# Swapping residues at a nanobody interface

The target was a bacterial Gfo/Idh/MocA-like oxidoreductase N-terminal domain-containing protein.

Target sequence: MQFENFAFGSIRIGRVTYDHDVTIDRGSIRKRKKKPSKKFRDDFGHTPLSIEESIPWKCRRLVIGTGAYGRLPVMEEVKREAQRRGVELIIQPTAQAIKVVEKDPAQTNAILHITC

Starting nanobody, numbered sequentially along its chain: EVQLVESGGGLVQPGGSLRLSCTTSTSSKKIILMGWYRQAPGKQRELVASILGPDNTYYADSMKGRFTISRDNARNTVFLEMNNLTTEDTAVYYCNAWVGDSGGYLDEYWGQGTQVTVSS

Folding the sequences together gives this model.
């Protein structure tokens, strides 16, 4: 999996440009469906990552890219679920999260926020 | 066009402290994310710490409690205070920055590295 560039609001992976948040699940890339998390927006000032989203738990490591400016909150329920499942959870700005995926793509799933 | 200049590396005894600094030069570009990576002999380069702002920092687990990252935005300078150093902290430390440009792209820049050696 080759990350080619990252800009506010876009990310290019394997010569495909995505203009939305992405989920990487065992090497497959899909659109992040954040609608289940929108009800928590008022509590955080931004739509967070909530446990109600389709989180790709089948991995040794799950990395959450928090956006270009690191504004994506990750709810405590997500952190507790990672601990319960024995999944290593890494939460970093998306530019750095990309490097985590590139180092070990076979064992690493991701949710990448690409705006704020 | 963007240059990162590190300083503060050197030789220190175990248990000692060092403060690394890195200044970025830019004429017009916004520095978004700054951080420190390190590479020990025979190991892959690893993230040590990064900072977007005073309340938005990240530390690798092995550095928690011993290292502190901070940033002076007016001078485009990032600092790493390293305390209670051990021989396992011996590495080349690289300053890293992500810089925004027109069109919204984030471009990555690296310093040349500064050697930190922890030895009795």
């Amino acid at each position: 999996m080759q990350f080619e560039n990252f800009a506010f609001g876009s990310i290019r992976i394997g010569r495909v440009t995505y203009d939305h948040d992405v989920t990487i699940d065992r090497g497959s890339i899909r659109k992040r469906k954040k609608k289940p998390s929108k009800k928590f927006r008022d509590d955080f000032g931004h739509t967070p990552l909530s446990i109600e989203e389709s989180i790709p738990w089948k991995c040794r490591r799950l990395v959450i890219g928090t956006g270009a400016y690191g504004r994506l909150p990750v709810m405590e329920e997500v952190k507790r679920e990672a601990q319960r499942r024995g999944v290593e959870l890494i939460i970093q700005p998306t530019a750095q999260a990309i490097k985590v995926v590139e180092k070990d793509p076979a064992q690493t799933n991701a949710i990448l926020h690409i705006t704020c | 066009e963007v240059q990162l200049v590190e300083s503060g590396g050197g030789l220190v005894q175990p248990g000692g402290s060092l403060r690394l600094s890195c200044t970025t030069s830019t004429s017009s570009k916004k520095i978004i994310l700054m951080g420190w990576y390190r590479q020990a002999p025979g190991k892959q380069r690893e993230l040590v710490a990064s900072i977007l702002g005073p309340d938005n920092t990240y530390y690798a687990d092995s550095m928690k409690g011993r290292f502190t990252i901070s940033r002076d935005n007016a001078r485009n300078t990032v600092f790493l205070e390293m305390n209670n150093l051990t021989t396992e902290d011996t590495a080349v430390y690289y300053c890293n920055a992500w810089v925004g440009d027109s069109g919204g792209y984030l471009d990555e820049y690296w310093g040349q590295g500064t050697q930190v050696t922890v030895s009795s």

All structures and changes in binding came from computer predictions, with nothing measured at the bench.

## 1. G104N/E108G

The first mutant, G104N/E108G, was predicted to be strongly deleterious against the starting design, our baseline. In the binder's CDR3 loop, Gly104 had formed a backbone-to-backbone hydrogen bond with target Phe8, and Glu108 a salt bridge with target Lys99. The mutant could not be placed reliably on the target. Losing the negative charge was one plausible cause, but either swap could have been responsible.

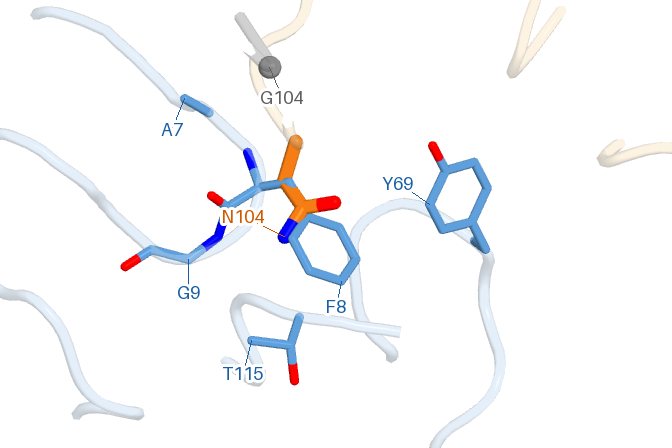
G104N overlaid on the baseline pose, with the old residue gray, the new one orange, and target residues including Ala7, Phe8 and Gly9 blue. Each close-up shows one of several predicted models, with close polar atoms joined by dashes; the discussion ignores those that don't recur across predictions.

## 2. N56H/L106Q

N56H/L106Q was also predicted to be highly deleterious. Binder Asn56, in CDR2, had hydrogen-bonded to the backbone of target Gly70. Leu106, in CDR3, had paired backbones with target Phe6 while resting against Phe6 and Ala68. No dependable binding arrangement remained, and the two effects could not be separated.

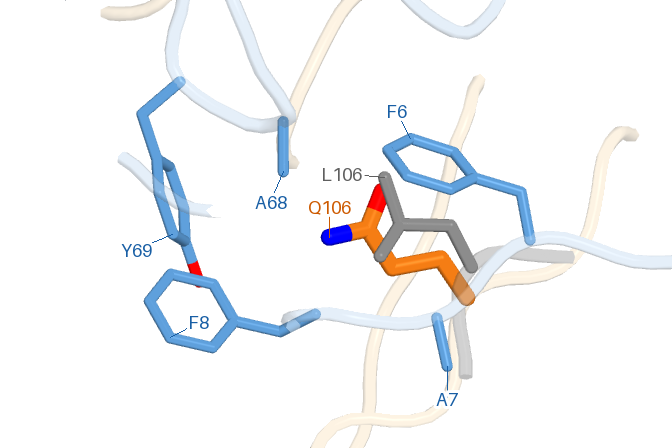
L106Q overlaid on the baseline pose, beside target Phe6, Phe8 and Ala68.

## 3. N56Q/L106G

At the same positions, N56Q/L106G was predicted to be severely deleterious, again without a trustworthy pose. Glutamine lengthened the amide side chain that had reached target Gly70, while glycine removed the one lying against target Phe6 and Ala68. Either could have spoiled the fit.

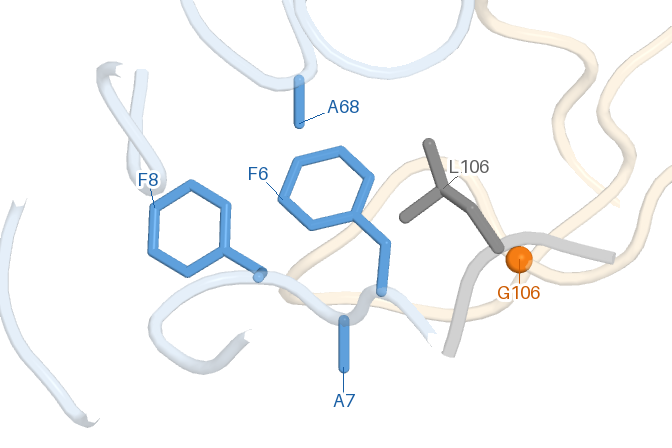
L106G on the baseline pose, with target Phe6, Ala7, Phe8 and Ala68.

## 4. W98L/Y105R

For W98L/Y105R, the predicted effect was strongly deleterious. Both aromatics belonged to CDR3, where Trp98 had leaned on target Ala95, and Tyr105 on target Asn5 and Ala7. The mutant's placement was uncertain, so we could not tell whether reduced bulk or added charge mattered more.

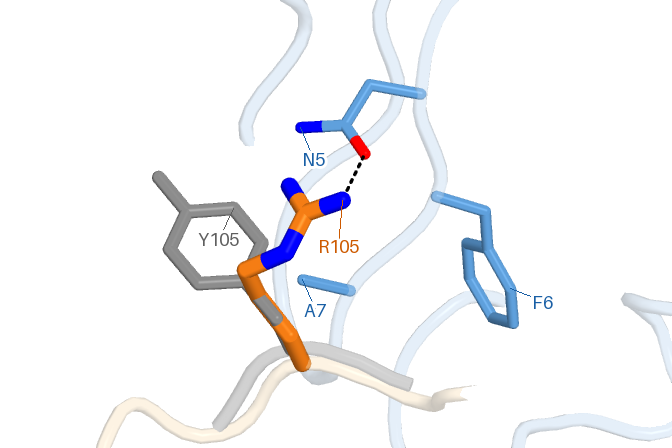
Y105R beside target Asn5, Phe6 and Ala7.

## 5. L106N

On its own, L106N was predicted to be severely deleterious, leaving no reliable complex. Asparagine could in principle have kept the backbone bond to target Phe6. The likelier problem was a polar amide where leucine had offered hydrocarbon to target Phe6 and Ala68. Losing this leucine might also have sufficed to explain mutants 2 and 3.

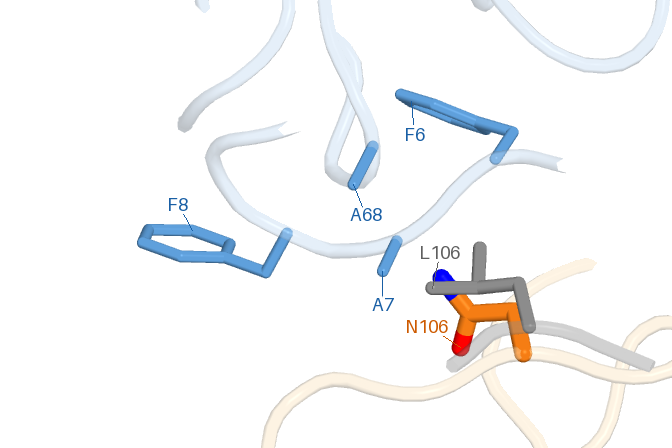
L106N superimposed on the baseline pose near target Phe6, Phe8 and Ala68.

## 6. G104Y/Y105N

The neighbouring CDR3 swaps G104Y/Y105N were predicted to be highly deleterious. One put a large ring on the glycine bonded to target Phe8; the other removed the ring touching target Asn5 and Ala7. Together they may have disturbed the loop's pairing with the target backbone, though there was no credible pose to inspect.

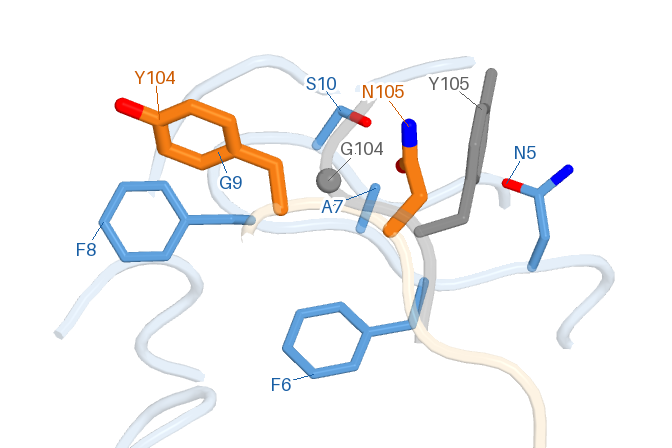
G104Y/Y105N on the baseline pose, along target residues Asn5 to Ser10.

## 7. S50D

In CDR2, S50D was predicted to be strongly deleterious. Binder Ser50 had hydrogen-bonded to target Gln96, whereas the mutant could not be positioned with confidence. Aspartate was larger, charged and unable to donate a hydrogen bond as the hydroxyl could, and any of those differences might have made it a poor substitute.

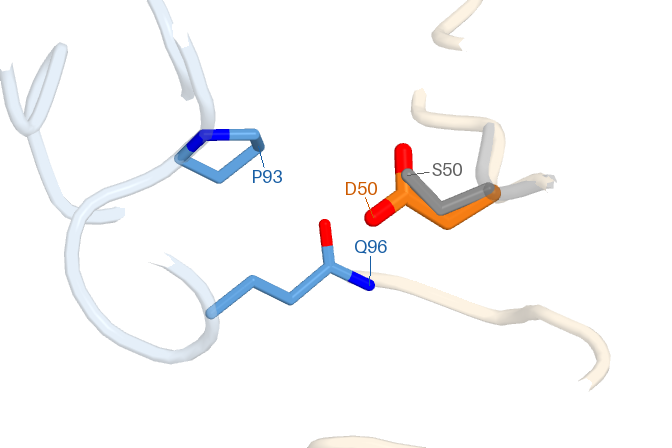
S50D overlaid on the baseline pose, with target Pro93 and Gln96.

## 8. L52N

The swap L52N was predicted to be deleterious, so the starting design remained the baseline. In CDR2, Leu52 had touched target Tyr69 and Pro93; asparagine kept only Tyr69. That suggested the proline ring was better served by a nonpolar partner.

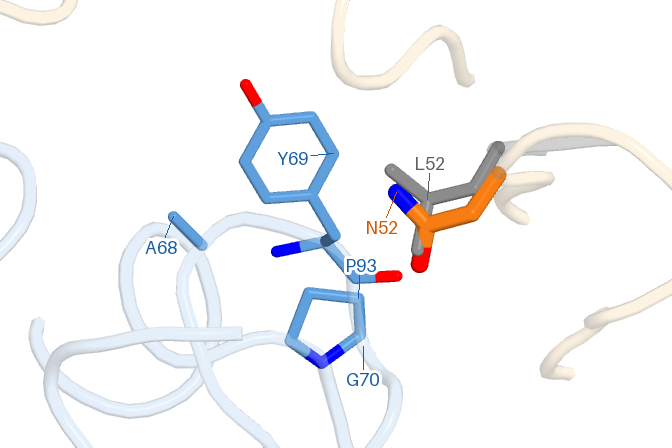
L52N beside target Tyr69, Gly70 and Pro93.

## 9. L52I/N56G

L52I/N56G was predicted to be beneficial and became the baseline. Isoleucine retained leucine's contacts with target Tyr69 and Pro93, while binder Gly56 gave up the hydrogen bond to target Gly70 and made no lasting contact. That bond was evidently dispensable here, but the contacts did not explain the gain or tell us which swap supplied it.

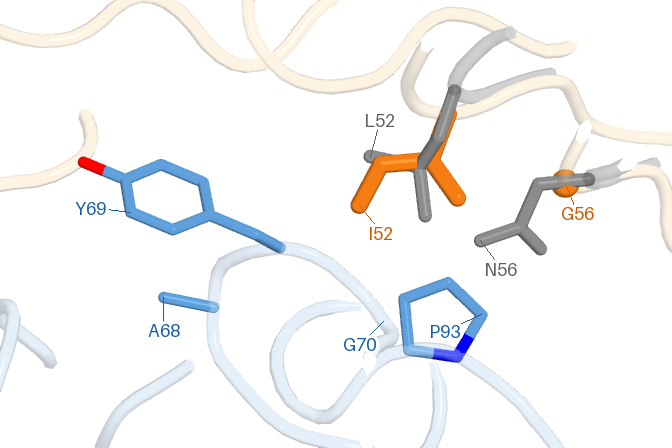
L52I/N56G with target Ala68, Tyr69, Gly70 and Pro93.

## 10. W98F

The predicted effect of W98F was beneficial, and the swap was carried forward. Like tryptophan, phenylalanine at this CDR3 position rested on Ala95 in a target helix. With the partner unchanged, we could only infer that the smaller ring fitted that surface more comfortably.

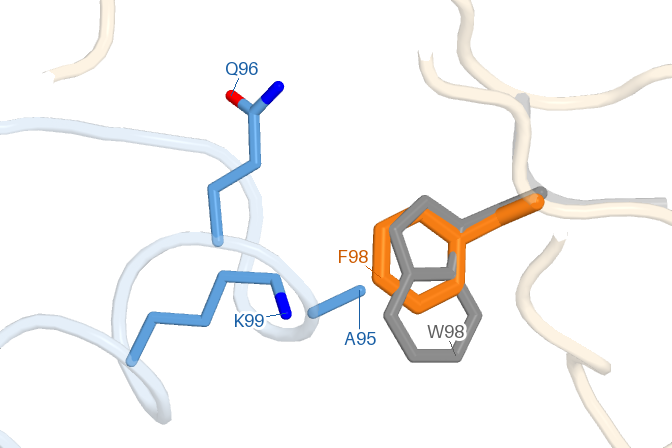
W98F beside target Ala95, Gln96 and Lys99.

## 11. L106V

Against this new baseline, L106V was predicted to be strongly deleterious. Valine kept both the backbone bond and the packing with target Phe6, but lost target Ala68. Elsewhere, binder framework residue Gln44 lost contact with target Lys103. Being hydrophobic was apparently not enough at position 106; leucine's extra reach seemed to matter too.

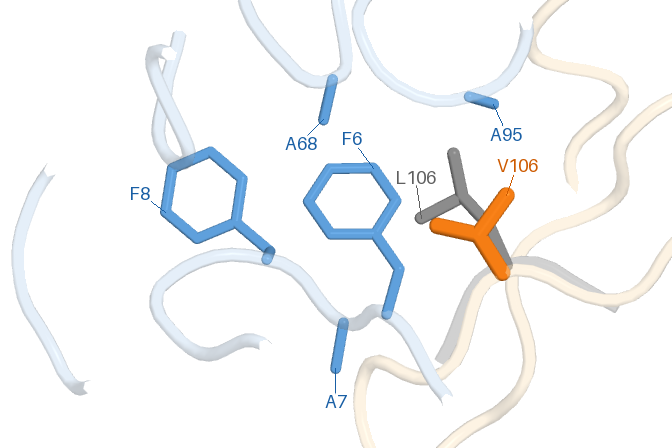
L106V among target Phe6, Phe8, Ala68 and Ala95.

## 12. L106A

L106A was predicted to be severely deleterious as well, with no dependable pose. A lone methyl group presumably could not span target Phe6 and Ala68 as leucine had, which agreed with the valine result.

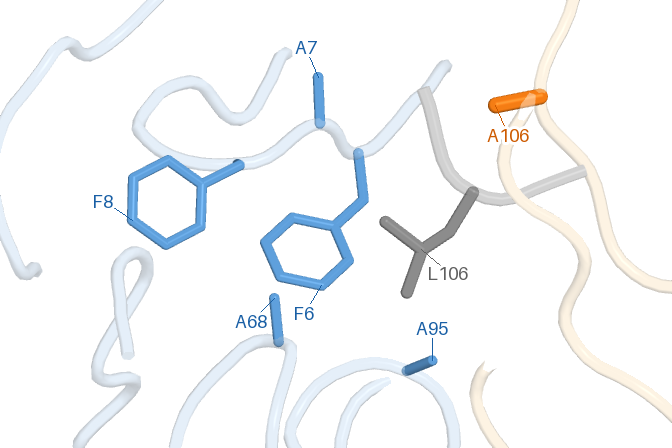
L106A on the baseline pose, near target Phe6, Phe8 and Ala68.

## 13. I52L

Restoring the original CDR2 residue with I52L was predicted to be highly deleterious. Leucine kept target Tyr69 and Pro93 and added target Ala68, but binder Leu106 lost its own contact with that alanine. Perhaps the different branching disturbed the packing between the loops. With Gly56 and Phe98 present in the binder, the two isomers were not interchangeable.

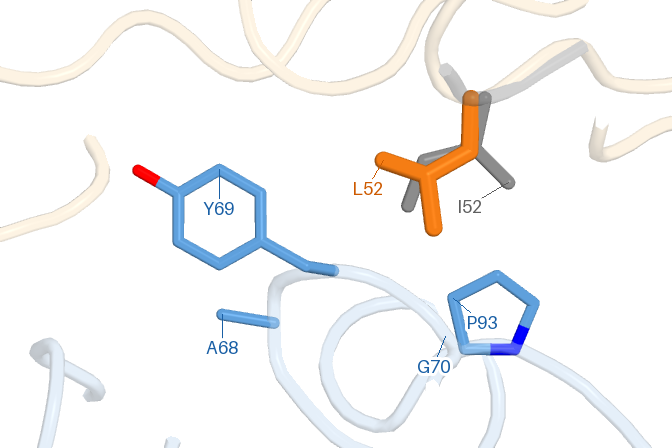
I52L with target Ala68, Tyr69 and Pro93.

## 14. L33F

In CDR1, L33F had a strongly deleterious predicted effect. Binder Leu33 had nestled against target Pro93 and Gln96, and the mutant had no reliable placement. A rigid aromatic ring may simply have been too bulky for that space.

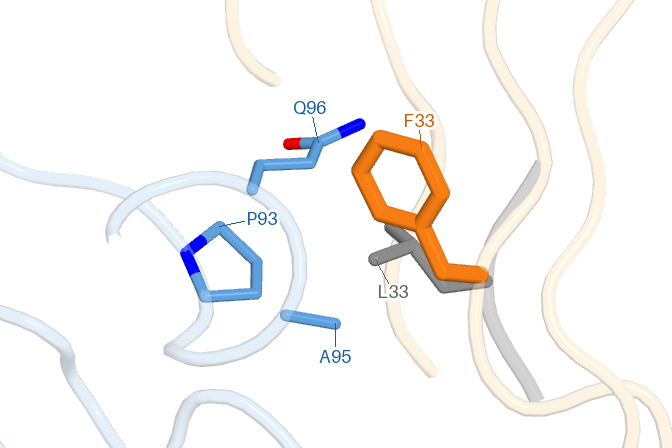
L33F superimposed on the baseline pose beside target Pro93, Ala95 and Gln96.

## 15. I52T/F98P

The pair I52T/F98P was predicted to be severely deleterious, yielding no convincing complex. Threonine put a hydroxyl where isoleucine had met target Tyr69 and Pro93. Proline removed the aromatic ring facing target Ala95 and constrained the CDR3 backbone. Both were plausible liabilities, and neither was tested alone.

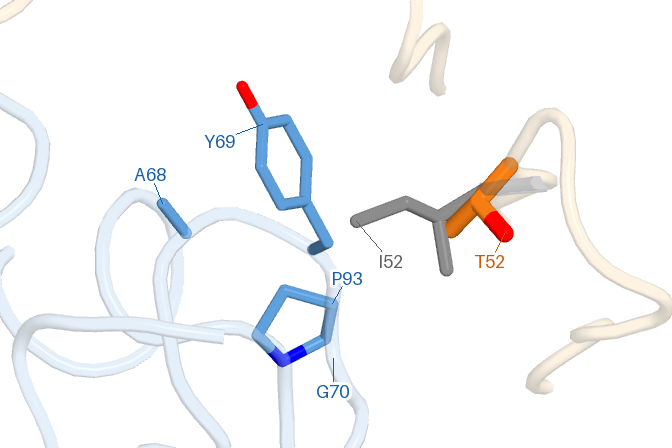
I52T on the baseline pose, with target Tyr69, Gly70 and Pro93.

## 16. I52V/G104L

I52V/G104L was predicted to be deleterious. Valine preserved the contacts with target Tyr69 and Pro93, but binder Leu104 lost glycine's backbone bond and only grazed target Ala7 and Phe8. Binder Leu106 also parted from target Ala68. This hinted that CDR3 relied on glycine's conformational freedom, although valine could have contributed.

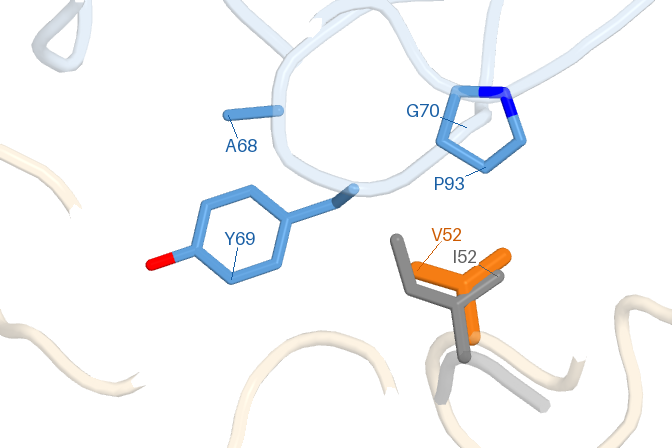
I52V near target Ala68, Tyr69 and Pro93.

## 17. I52F/Y105V

Together, I52F/Y105V were predicted to be beneficial, and both entered the baseline. Binder Phe52 kept target Pro93 and traded Tyr69 for Gly70, while binder Val105 kept target Ala7 and let go of Asn5. In CDR1, Ile32 picked up target Ala68, as binder Leu106 exchanged that contact for target Ala7. The gain may have come from this wider repacking, and could not be assigned to either swap.

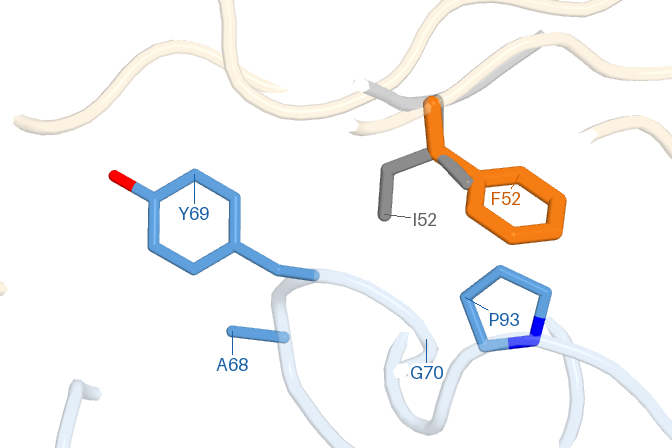
I52F beside target Ala68, Tyr69, Gly70 and Pro93.

## 18. Y58P

Y58P was predicted to be deleterious and was not kept. In CDR2, Tyr58 had lain against target Ile91 and Gln92 and hydrogen-bonded to the latter. Proline made no persistent contact, probably because it lacked tyrosine's reach and hydroxyl. Binder Phe52 gained target Tyr69, but binder Ile32 and Leu106 lost target Ala68 and Ala7, respectively.

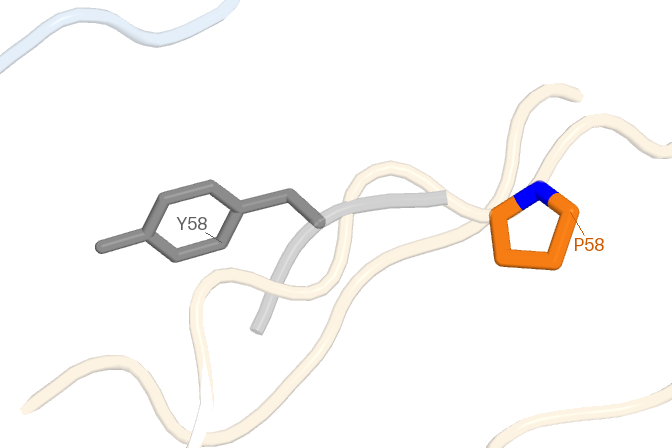
Y58P with the previous binder overlaid on the new pose, and no target residue near enough to show.

## The best design and what this target favored

The best design was mutant 17, which carried L52F/N56G/W98F/Y105V relative to the start. Taken together, these swaps were predicted to be strongly beneficial.

Final sequence: EVQLVESGGGLVQPGGSLRLSCTTSTSSKKIILMGWYRQAPGKQRELVASIFGPDGTYYADSMKGRFTISRDNARNTVFLEMNNLTTEDTAVYYCNAFVGDSGGVLDEYWGQGTQVTVSS

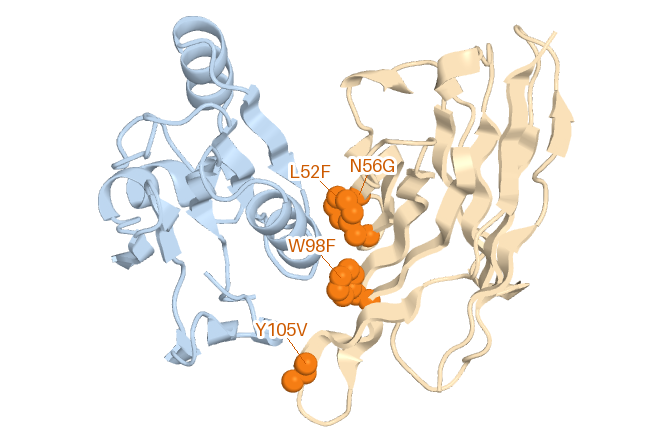
The final complex, with the target pale blue, the binder pale orange and the side chains changed from the start as orange spheres.

The predictions favored a CDR3 that paired its backbone with target Phe6 and Phe8, through binder Leu106 and Gly104. Position 106 appeared to need leucine's length and hydrophobicity, while valine could serve at 105. Against the target's helical surface, binder Phe98 was preferred to tryptophan and covered target Ala95 and Lys99, with binder Glu108 supplying the salt bridge to that lysine.

Around target Pro93 and Gln96, the predictions favored leucine at binder position 33, a small hydroxyl at 50 and a hydrophobic side chain of suitable shape at 52. Binder Tyr58 provided packing and a hydrogen bond at target Gln92, whereas position 56 needed no contact. CDR1 residues Lys30 and Ile32 and framework residues Tyr37, Gln44, Arg45 and Leu47 completed the modelled interface, but were never varied.

The clearest things to avoid, by these predictions, were shorter or polar side chains at binder position 106, aspartate at 50, phenylalanine at 33, asparagine or a return to leucine at 52, and proline at 58. Keeping Gly104 and Glu108 also looked prudent, though that evidence came only from double mutants.